# A nanobody against a Lactococcus PTS EIIB component

The target is the EIIB component of a Lactococcus PTS transporter: MLQIGLFCTTSLSGTILIGLLKEKIKDFEKEIKVMSFPLSEVLMVGKDCDCILLSPQARFNYQKIKKEFSDEKLIMIPAEDFVSDDVSRIAEAIKAKLK

The starting nanobody is: QVQLVESGGGLVQPGGSLRLSCAASGSITSFYRMGWYRQAPGKQRELVAHIKNDGSINYADSVKGRFTISRDNAKNTVYLQMNSLKPEDTAVYYCNETNDTYSAGNRFELVIKKSWGQGTQVTVSS

In silico complex, binder last:
């Protein structure tokens, strides 16, 4: 089972994004678990993730986060994608990291 | 948890037909997707056909026009009608379902889980 962590500053934003992503992730061929976490937990919880999704607010700490994790795990979500009701680009980025 | 039981496999001559059945222990209308995969010796498991809960269907290019997936929701069963069978269709055929669970407790959690049958052998040989 692949572990995806969504690290964001508000639980509401995470809820909306995971709800939109659900329909895309169901089409993936792998067993997947997605959980949301506070952005402050990324350095601890991210170690257990196969894929790390970062909300736009993480851009301020991205260089520190990048030092701890491989680019193979990290997805920095652009602000325009995070607020969009079209999550296709986020879903494709996830799919590419889970190969 | 969910149990899937395949049946209908066997030995058939090229050009022949078989009908595979996959009986589920639960209601198949609650599953996001059910389908058939196959694995030949020394090869990776590949998609053959799937049917989603909305009724949409997808086939692998190698089987289009020869295979037909269908379901009977009252019997909780998915079928694969295989016509014009070729030696390259020889494989173990697996039934699969995909389902999701969603929780909004302390942490937002989505789990996409897959269940597999034990498989049924299909052999196409002269």
């Amino acid at each position: 089972m692949l572990q995806i962590g969504l690290f964001c500053t508000t639980s509401l934003s995470g809820t909306i994004l995971i709800g939109l992503l659900k329909e895309k992730i169901k089409d993936f061929e792998k067993e997947i678990k997605v959980m949301s976490f506070p952005l402050s937990e990324v350095l601890m919880v991210g170690k257990d993730c196969d894929c790390i999704l970062l909300s736009p607010q993480a851009r301020f700490n991205y260089q520190k986060i990048k030092k701890e994790f491989s680019d193979e795990k990290l997805i920095m979500i652009p602000a325009e994608d995070f607020v969009s009701d079209d999550v296709s680009r986020i879903a494709e980025a996830i799919k590419a990291k889970l190969k | 948890q969910v149990q899937l039981v395949e049946s209908g496999g066997g030995l058939v001559q090229p050009g022949g037909s078989l009908r595979l059945s996959c009986a589920a222990s639960g209601s198949i209308t609650s599953f996001y997707r059910m389908g058939w995969y196959r694995q030949a010796p020394g090869k990776q498991r590949e998609l053959v056909a799937h049917i989603k809960n909305d009724g949409s269907i997808n086939y692998a290019d190698s089987v289009k026009g020869r295979f037909t997936i269908s379901r009977d929701n009252a019997k909780n069963t998915v079928y694969l009608q295989m016509n014009s069978l070729k030696p390259e269709d020889t494989a173990v055929y697996y039934c699969n379902e995909t389902n999701d669970t969603y929780s909004a407790g302390n942490r937002f959690e989505l789990v996409i889980k897959k269940s597999w049958g034990q498989g049924t052998q299909v052999t196409v040989s002269s």

The site covers a helical stretch of the target from S11 to D27, a loop from F28 to E31 and a strand from I32 to F37, plus M1 and E41. The binder's CDR3 pairs backbone to backbone with that strand, while CDR1, CDR2 and framework Y37 meet target K26, D27 and E29. Numbering is sequential along each chain, without an antibody scheme.

All structures and binding effects here are computed, and none has been tested experimentally. Each candidate is compared with the parent sequence, meaning the best design so far. Changes always name binder residues, and the partners they touch belong to the target.

## The CDR3 strand and its neighbours

Q: D100 forms salt bridges with K22 and K26, L110 rests against I18, K22 and V34, and I112 lies on K26. A candidate with D100Q, L110I and I112K is claimed to bind better. Agree or disagree?

A: Disagree; it is predicted to bind far worse, with no reliable placement on the target. Removing an acid and adding a lysine near target lysines may be unfavourable.

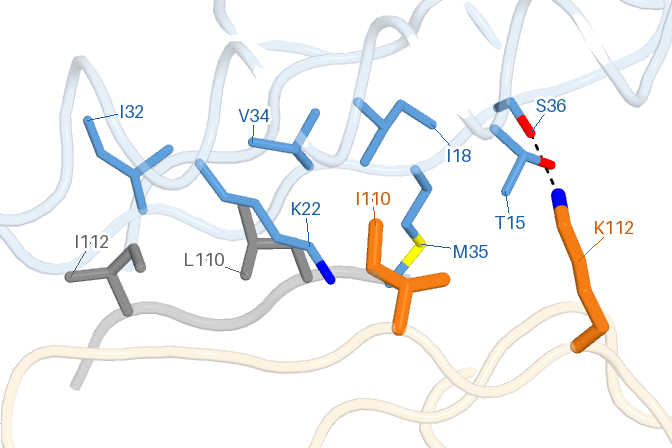
L110I and I112K near target I18, K22, I32 and V34, with old side chains gray, new ones orange and target residues blue. These views use one predicted model apiece and draw its polar contacts as dashes; a bond that most other predictions lack is treated as absent in the text.

Q: R107 lies across M35 and F37 and pairs with E41, L110 meets I18, K22 and V34, and V111 touches M1 and K33. In what direction would R107V, L110I and V111A move binding?

A: Sharply downward, the model predicts, and no convincing complex emerges. Valine cannot form arginine's salt bridge, and alanine offers less surface, so both are suspects.

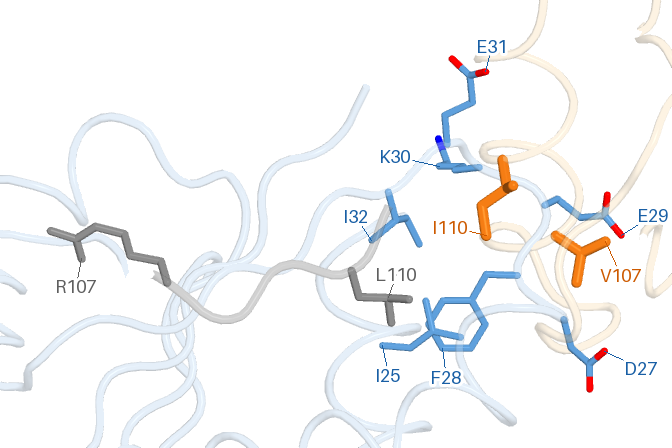
L110I and R107V, overlaid on the parent pose, with target I25, D27, F28 and I32.

Q: D100 bridges to K22 and K26, Y102 has no steady partner, and F108 touches T15 and I18 while hydrogen-bonding to S36. Would you call D100E, Y102W and F108P a stronger or weaker binder?

A: Stronger, by prediction, and this becomes the parent sequence. W102 spreads over T15, I18, G19 and K22. P108 sits against G14, T15 and S36, keeping the backbone pairing with S36, while E100 leans on K26 without the salt bridges. Tryptophan's broad ring plausibly suits the helix where small G19 leaves room, and proline may stiffen the loop, though their effects are not separated.

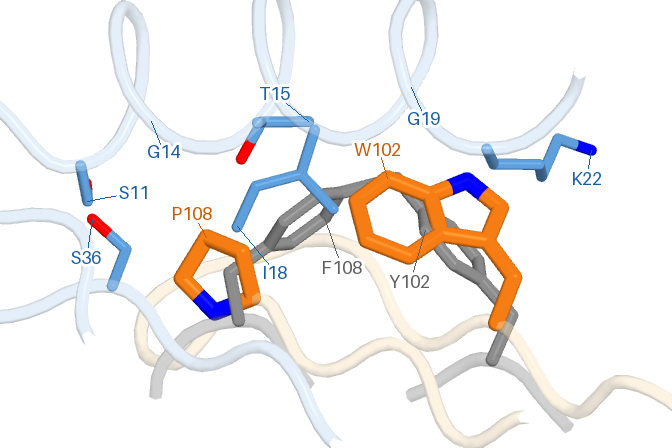
F108P and Y102W beside target G14, T15, I18, G19, K22 and S36.

Q: Y32 lies against K26 and hydrogen-bonds to D27, E100 touches K26, and P108 meets G14, T15 and S36. Are Y32F, E100Q and P108A likely to reinforce the interaction?

A: No, it is predicted to be undermined. F32 stays in place but lacks the hydroxyl for D27. Q100 shifts to K22, A108 keeps T15 and bonds to S36 but loses G14, and binder I112 gains I25. The lost hydrogen bond, charge or rigidity could each matter.

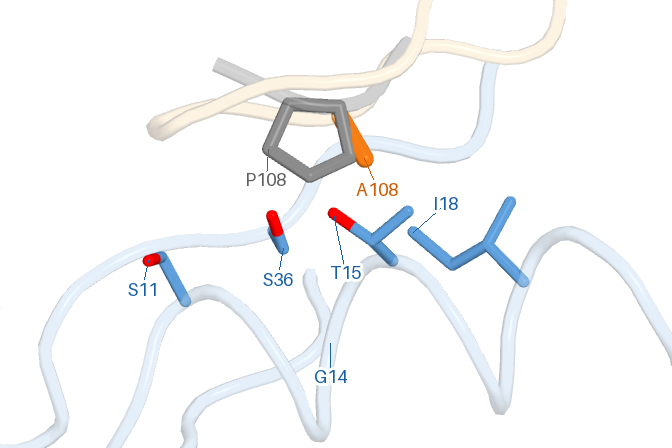
P108A near target G14, T15 and S36.

## The charged rim and the CDR3 tip

Q: Y32 holds K26 and D27, while E100 and I112 both touch K26. Would a candidate with Y32G, E100I and I112M bind less well?

A: Yes, far less well in the prediction, which finds no dependable pose. All of these changes disturb the surroundings of target K26, and glycine removes an entire ring.

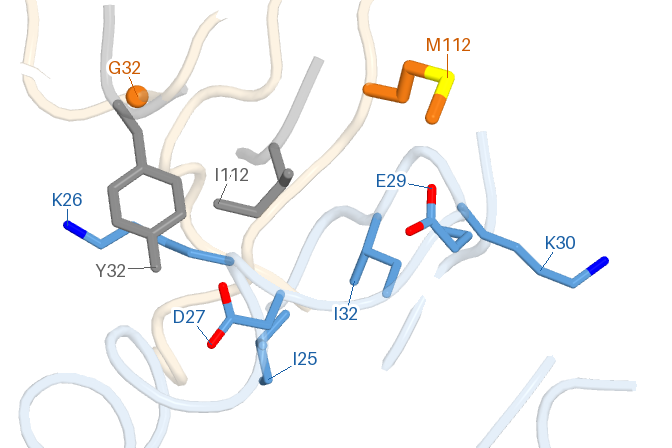
I112M and Y32G, overlaid on the parent pose, near target I25, K26, D27 and I32.

Q: K52 pairs with D27, E100 touches K26, and W102 covers the helix from T15 to K22. Should we expect K52W, E100W and W102S to boost binding?

A: No, expect a steep decline. The model cannot settle on a complex. Tryptophans cannot replace the charges, and serine is probably too small to cover the helix.

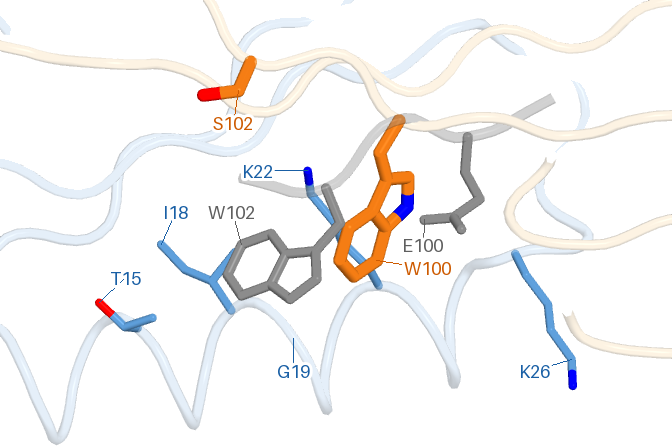
E100W and W102S with target T15, I18, G19, K22 and K26.

Q: Y32 bonds to D27, N106 grazes S11, and K114 lies along E29, K30 and E31 and bonds to the backbone of F28. Suppose someone claims that Y32H, N106Y and K114D improve binding. Do you agree?

A: Disagree; predicted binding is much worse, and the placement is uncertain. D114 would bring negative charge to an already acidic loop, which is one plausible cause.

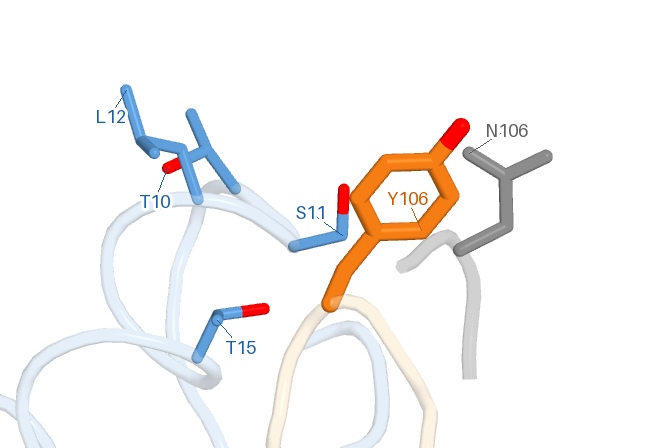
N106Y, overlaid on the parent pose, near target T10, S11, L12 and T15.

Q: S30 and N99 have no steady partners, and A104 only brushes T15. Which way, if any, would S30R, N99S and A104P move binding?

A: Upward, in the prediction, and all three enter the parent sequence. R30 and S99 still make no steady contact, and P104 still brushes T15. Binder E100 loses its packing against K26, and V111 loses M1. These contacts do not explain the gain, although proline might steady the loop. In later comparisons, this parent's E100 forms salt bridges with K22 and K26.

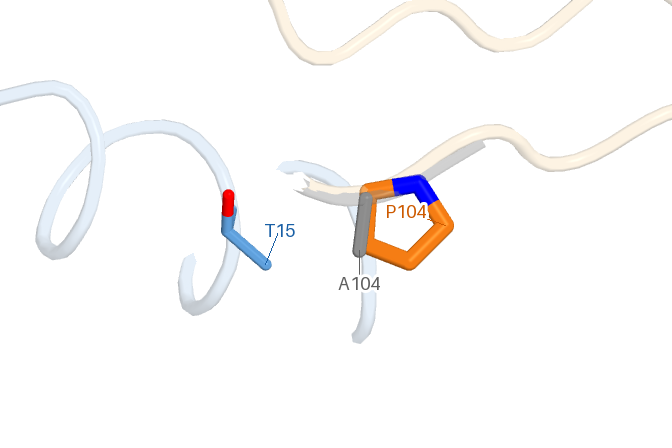
A104P next to target T15.

Q: R33 pairs with D27 and E29, E109 lies against K33 and M35, and K113 touches M1. Do R33S, E109Q and K113M make a stronger or weaker binder?

A: Much weaker, the model suggests, with no trustworthy pose. Each change removes a charge, and losing the arginine that faces the target's acids may be especially costly.

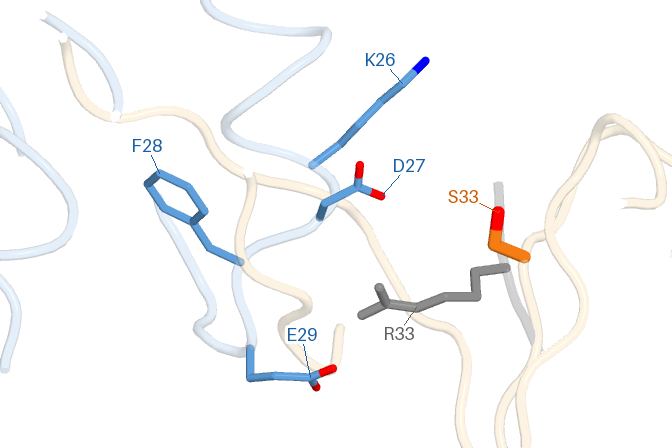
R33S, overlaid on the parent pose, near target K26, D27, F28 and E29.

Q: P104 brushes T15, K113 touches M1, and K114 runs along E29 to E31, forming a salt bridge with E29. Would P104E, K113S and K114G strengthen the interaction?

A: No, it is predicted to be badly undermined, and no clear binding arrangement appears. Glycine gives up the salt bridge and may loosen this end of CDR3.

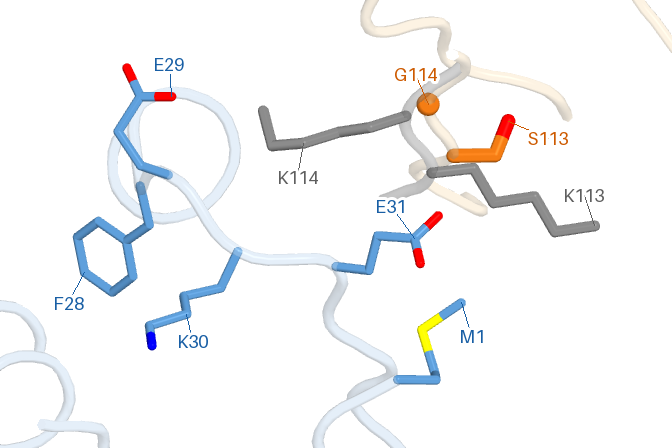
K114G and K113S, overlaid on the parent pose, with target M1, E29, K30 and E31.

## The helix face and the strand beside it

Q: W102 covers T15, I18, G19 and K22, P104 brushes T15, and E109 meets K33 and M35. Would W102T, P104Y and E109Y bind less well than the parent sequence?

A: Yes, less well by prediction. T102 only grazes K22, Y104 rests on T15, and Y109 keeps M35 but loses K33. Elsewhere, binder R33 and Y37 let go of E29, and R107 leaves M35. New contacts from binder E100, V111 and K114 apparently cannot offset these losses and the uncovered helix.

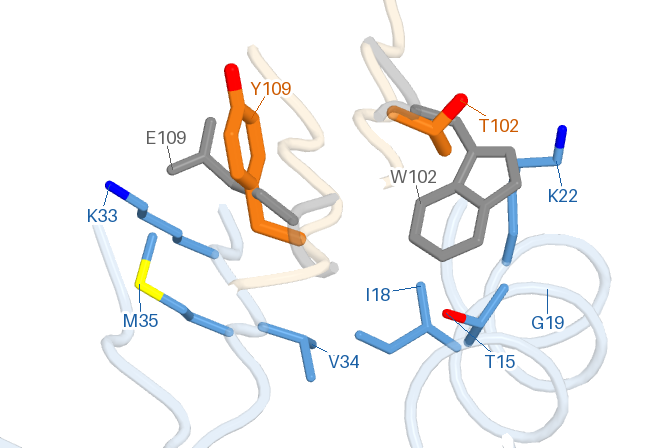
E109Y and W102T near target T15, I18, K22, K33 and M35.

Q: Y32 bonds to D27, R107 meets M35, F37 and E41, and L110 sits among I18, K22 and V34. Should we expect a boost from Y32L, R107L and L110F?

A: No, expect a large decline. L32 keeps only K26, L107 has no steady partner, and F110 trades I18 for I25. Binder E100 loses its salt bridges, and R33 exchanges its D27 bridge for bonds to the target backbone. Greasier side chains seem a poor substitute for these polar pairings.

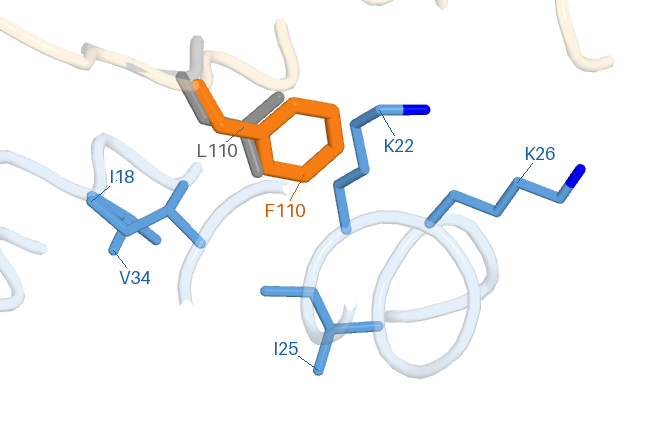
L110F among target I18, K22, I25 and V34.

Q: P104 brushes T15, P108 fits against G14, T15 and S36, and I112 touches K26 while pairing with I32. Is it fair to claim that P104L, P108I and I112K bind better?

A: No; the prediction is far worse and yields no credible pose. Losing both prolines may relax the loop, and K112 would sit near the like charge of target K26.

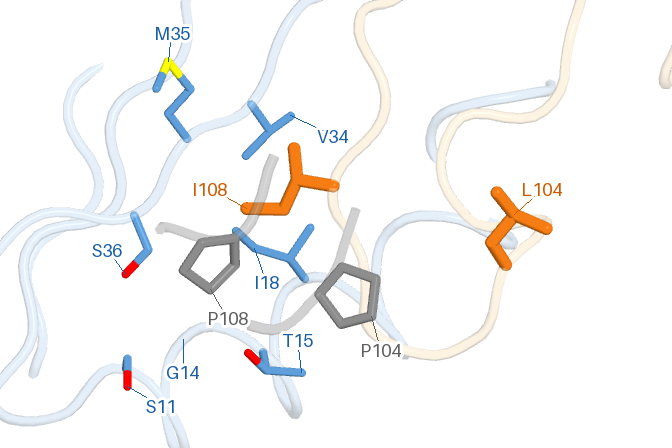
P108I and P104L, overlaid on the parent pose, near target G14, T15, I18 and S36.

Q: Y32 and R33 engage K26, D27 and E29, and L110 meets I18, K22 and V34. Where would Y32A, R33Q and L110I take binding?

A: Far downward, as modelled, with no secure placement. CDR1 probably loses its grip on the acidic rim. L110I has appeared only alongside other changes, so its own effect is unknown.

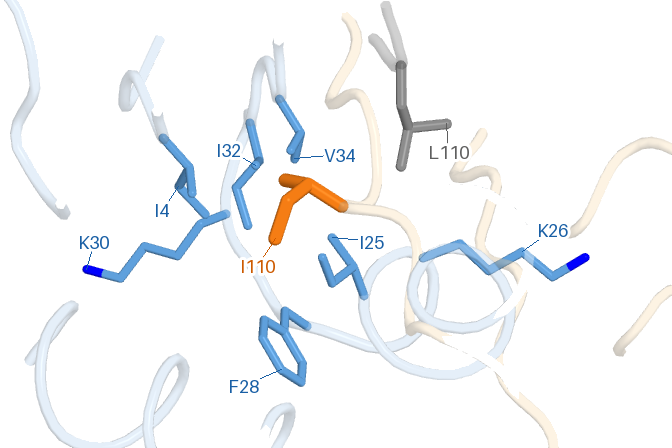
L110I, overlaid on the parent pose, with target I25, F28, I32 and V34.

Q: E100 bridges to K22 and K26, P108 meets G14, T15 and S36, and I112 lies on K26. Is the candidate with E100Y, P108L and I112F stronger or weaker?

A: Much weaker in the prediction, which leaves the pose unresolved. The acid is gone, and the larger side chains may crowd the strand pairing.

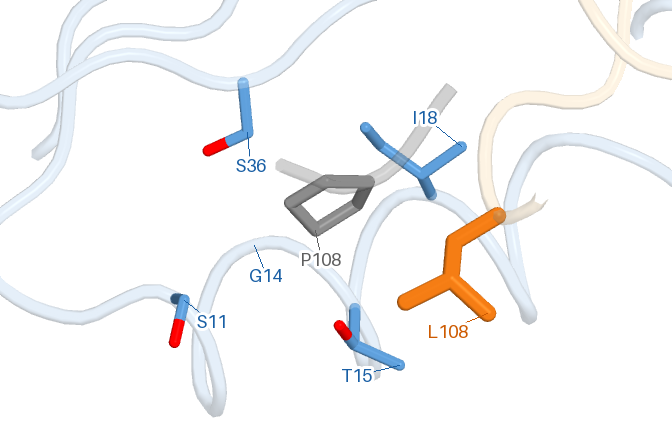
P108L, overlaid on the parent pose, near target G14, T15, I18 and S36.

Q: E100 pairs with K22 and K26, W102 covers the helix, and P108 pairs with S36. Are E100D, W102Y and P108F, which restore the starting residues, likely to reinforce binding?

A: No, predicted binding falls greatly. D100 keeps the salt bridges, but Y102 merely skims T15, and F108 touches T15 and I18 without bonding to S36. Because the charge pairing survives, the loss more likely comes from positions 102 and 108.

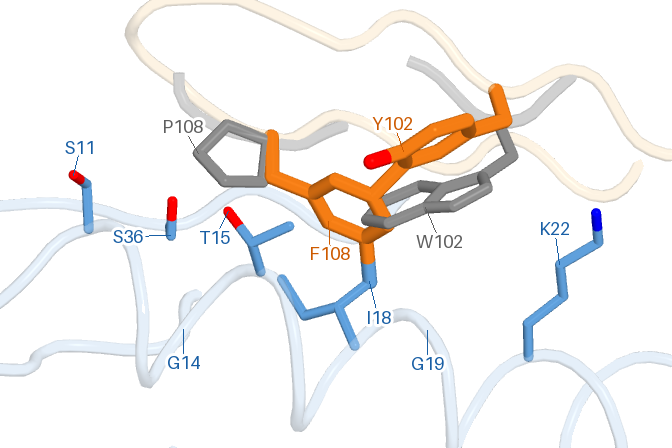
P108F and W102Y beside target G14, T15, I18, G19, K22 and S36.

Q: E100 pairs with K22 and K26, N106 grazes S11, and L110 sits among I18, K22 and V34. Would E100D, N106F and L110Y bind less well?

A: Yes, far less well, the model predicts, without a reliable complex. Aspartate can reach those lysines in other designs, so suspicion falls more on the added rings.

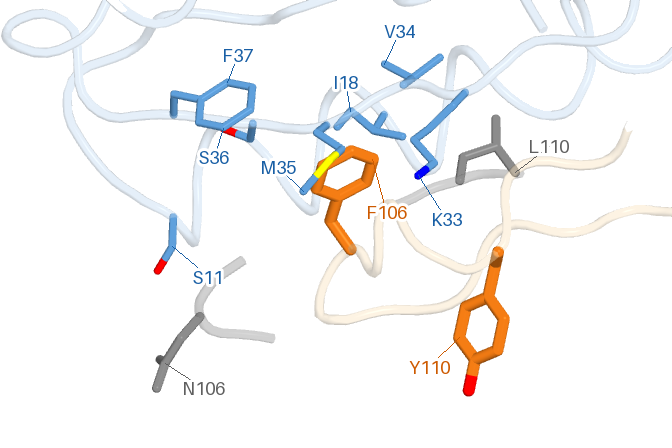
L110Y and N106F, overlaid on the parent pose, near target S11, I18, V34 and S36.

Q: Y32 and K52 both engage D27, and L110 lies against I18, K22 and V34. Should Y32F, K52D and L110R boost binding?

A: No, expect a severe decline, again with no well-defined pose. D52 would probably repel target D27, and R110 would put charge in a largely nonpolar hollow beside K22.

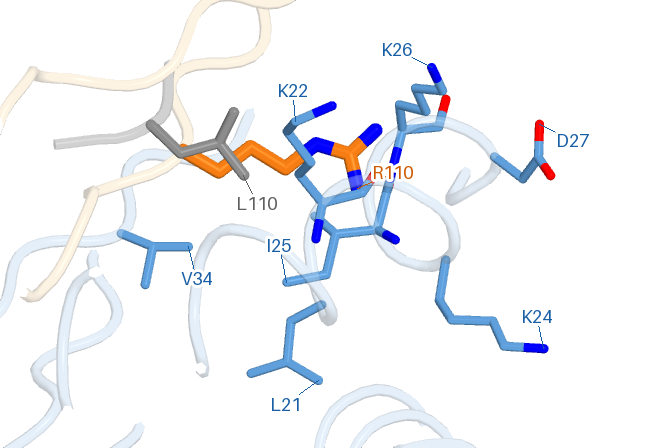
L110R, overlaid on the parent pose, with target K22, I25, K26 and V34.

Q: W102 covers T15, I18, G19 and K22, the G105 backbone bonds to T15, and I112 touches K26 and pairs with I32. The claim is that W102F, G105A and I112L bind better. Agree or disagree?

A: Disagree; predicted binding is far worse. F102 no longer reaches K22, and A105 loses T15, although L112 keeps its partners and adds I25. Binder R107 also loses M35, and K114 its bridge to E29. The turn may need glycine's freedom, but these changes are not tested separately.

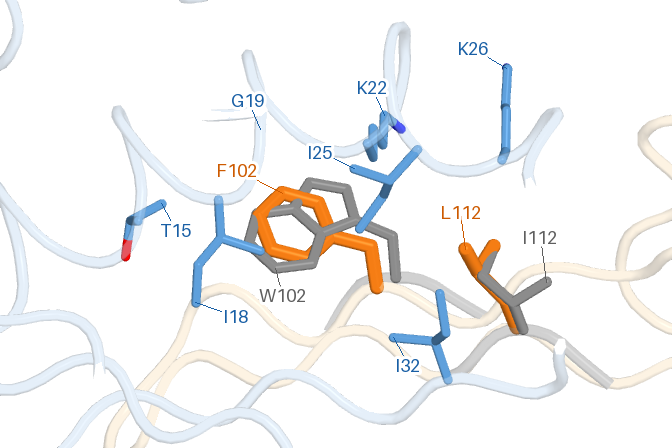
I112L and W102F near target T15, I18, G19, K22, I25, K26 and I32.

## The whole interface

The best design carries S30R, N99S, D100E, Y102W, A104P and F108P. It is predicted to bind far better than the start, with moderate confidence in the modelled interface.

Its sequence is: QVQLVESGGGLVQPGGSLRLSCAASGSITRFYRMGWYRQAPGKQRELVAHIKNDGSINYADSVKGRFTISRDNAKNTVYLQMNSLKPEDTAVYYCNETSETWSPGNRPELVIKKSWGQGTQVTVSS

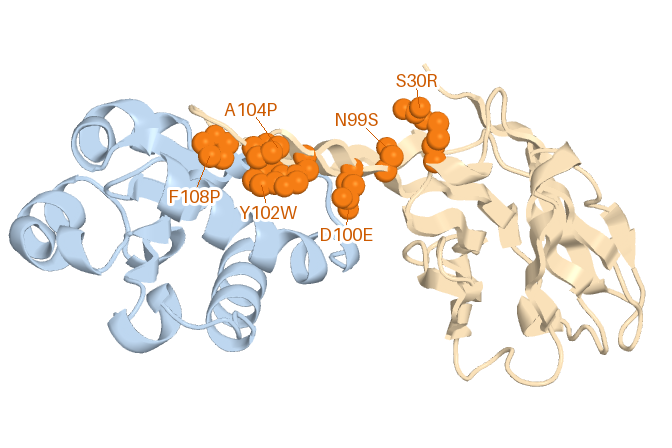
The final complex, with the target pale blue, the binder pale orange and side chains that differ from the start as orange spheres.

The predictions favor a CDR3 whose backbone at 108, 110 and 112 pairs with target S36, V34 and I32. Against the target helix, they favor a broad tryptophan at 102, glycine at 105, compact proline at 108 and leucine at 110. Isoleucine at 112 rests on target K26, while proline at 104 and the changes at 30 and 99 have no clear contact role.

Around that core, they favor complementary charge. Binder E100 faces target K22 and K26, and R107 reaches E41 while lying across M35 and F37. Binder R33, K52 and K114, helped by the hydroxyls of Y32 and Y37, meet target D27 and E29.

Every candidate changes several positions, so lessons about single residues remain inferences. Taken together, the predictions argue against neutralizing or reversing these charges, shrinking 102, adding bulk at 108 or 110, and placing positive charge at 110 or 112 beside the target's lysines.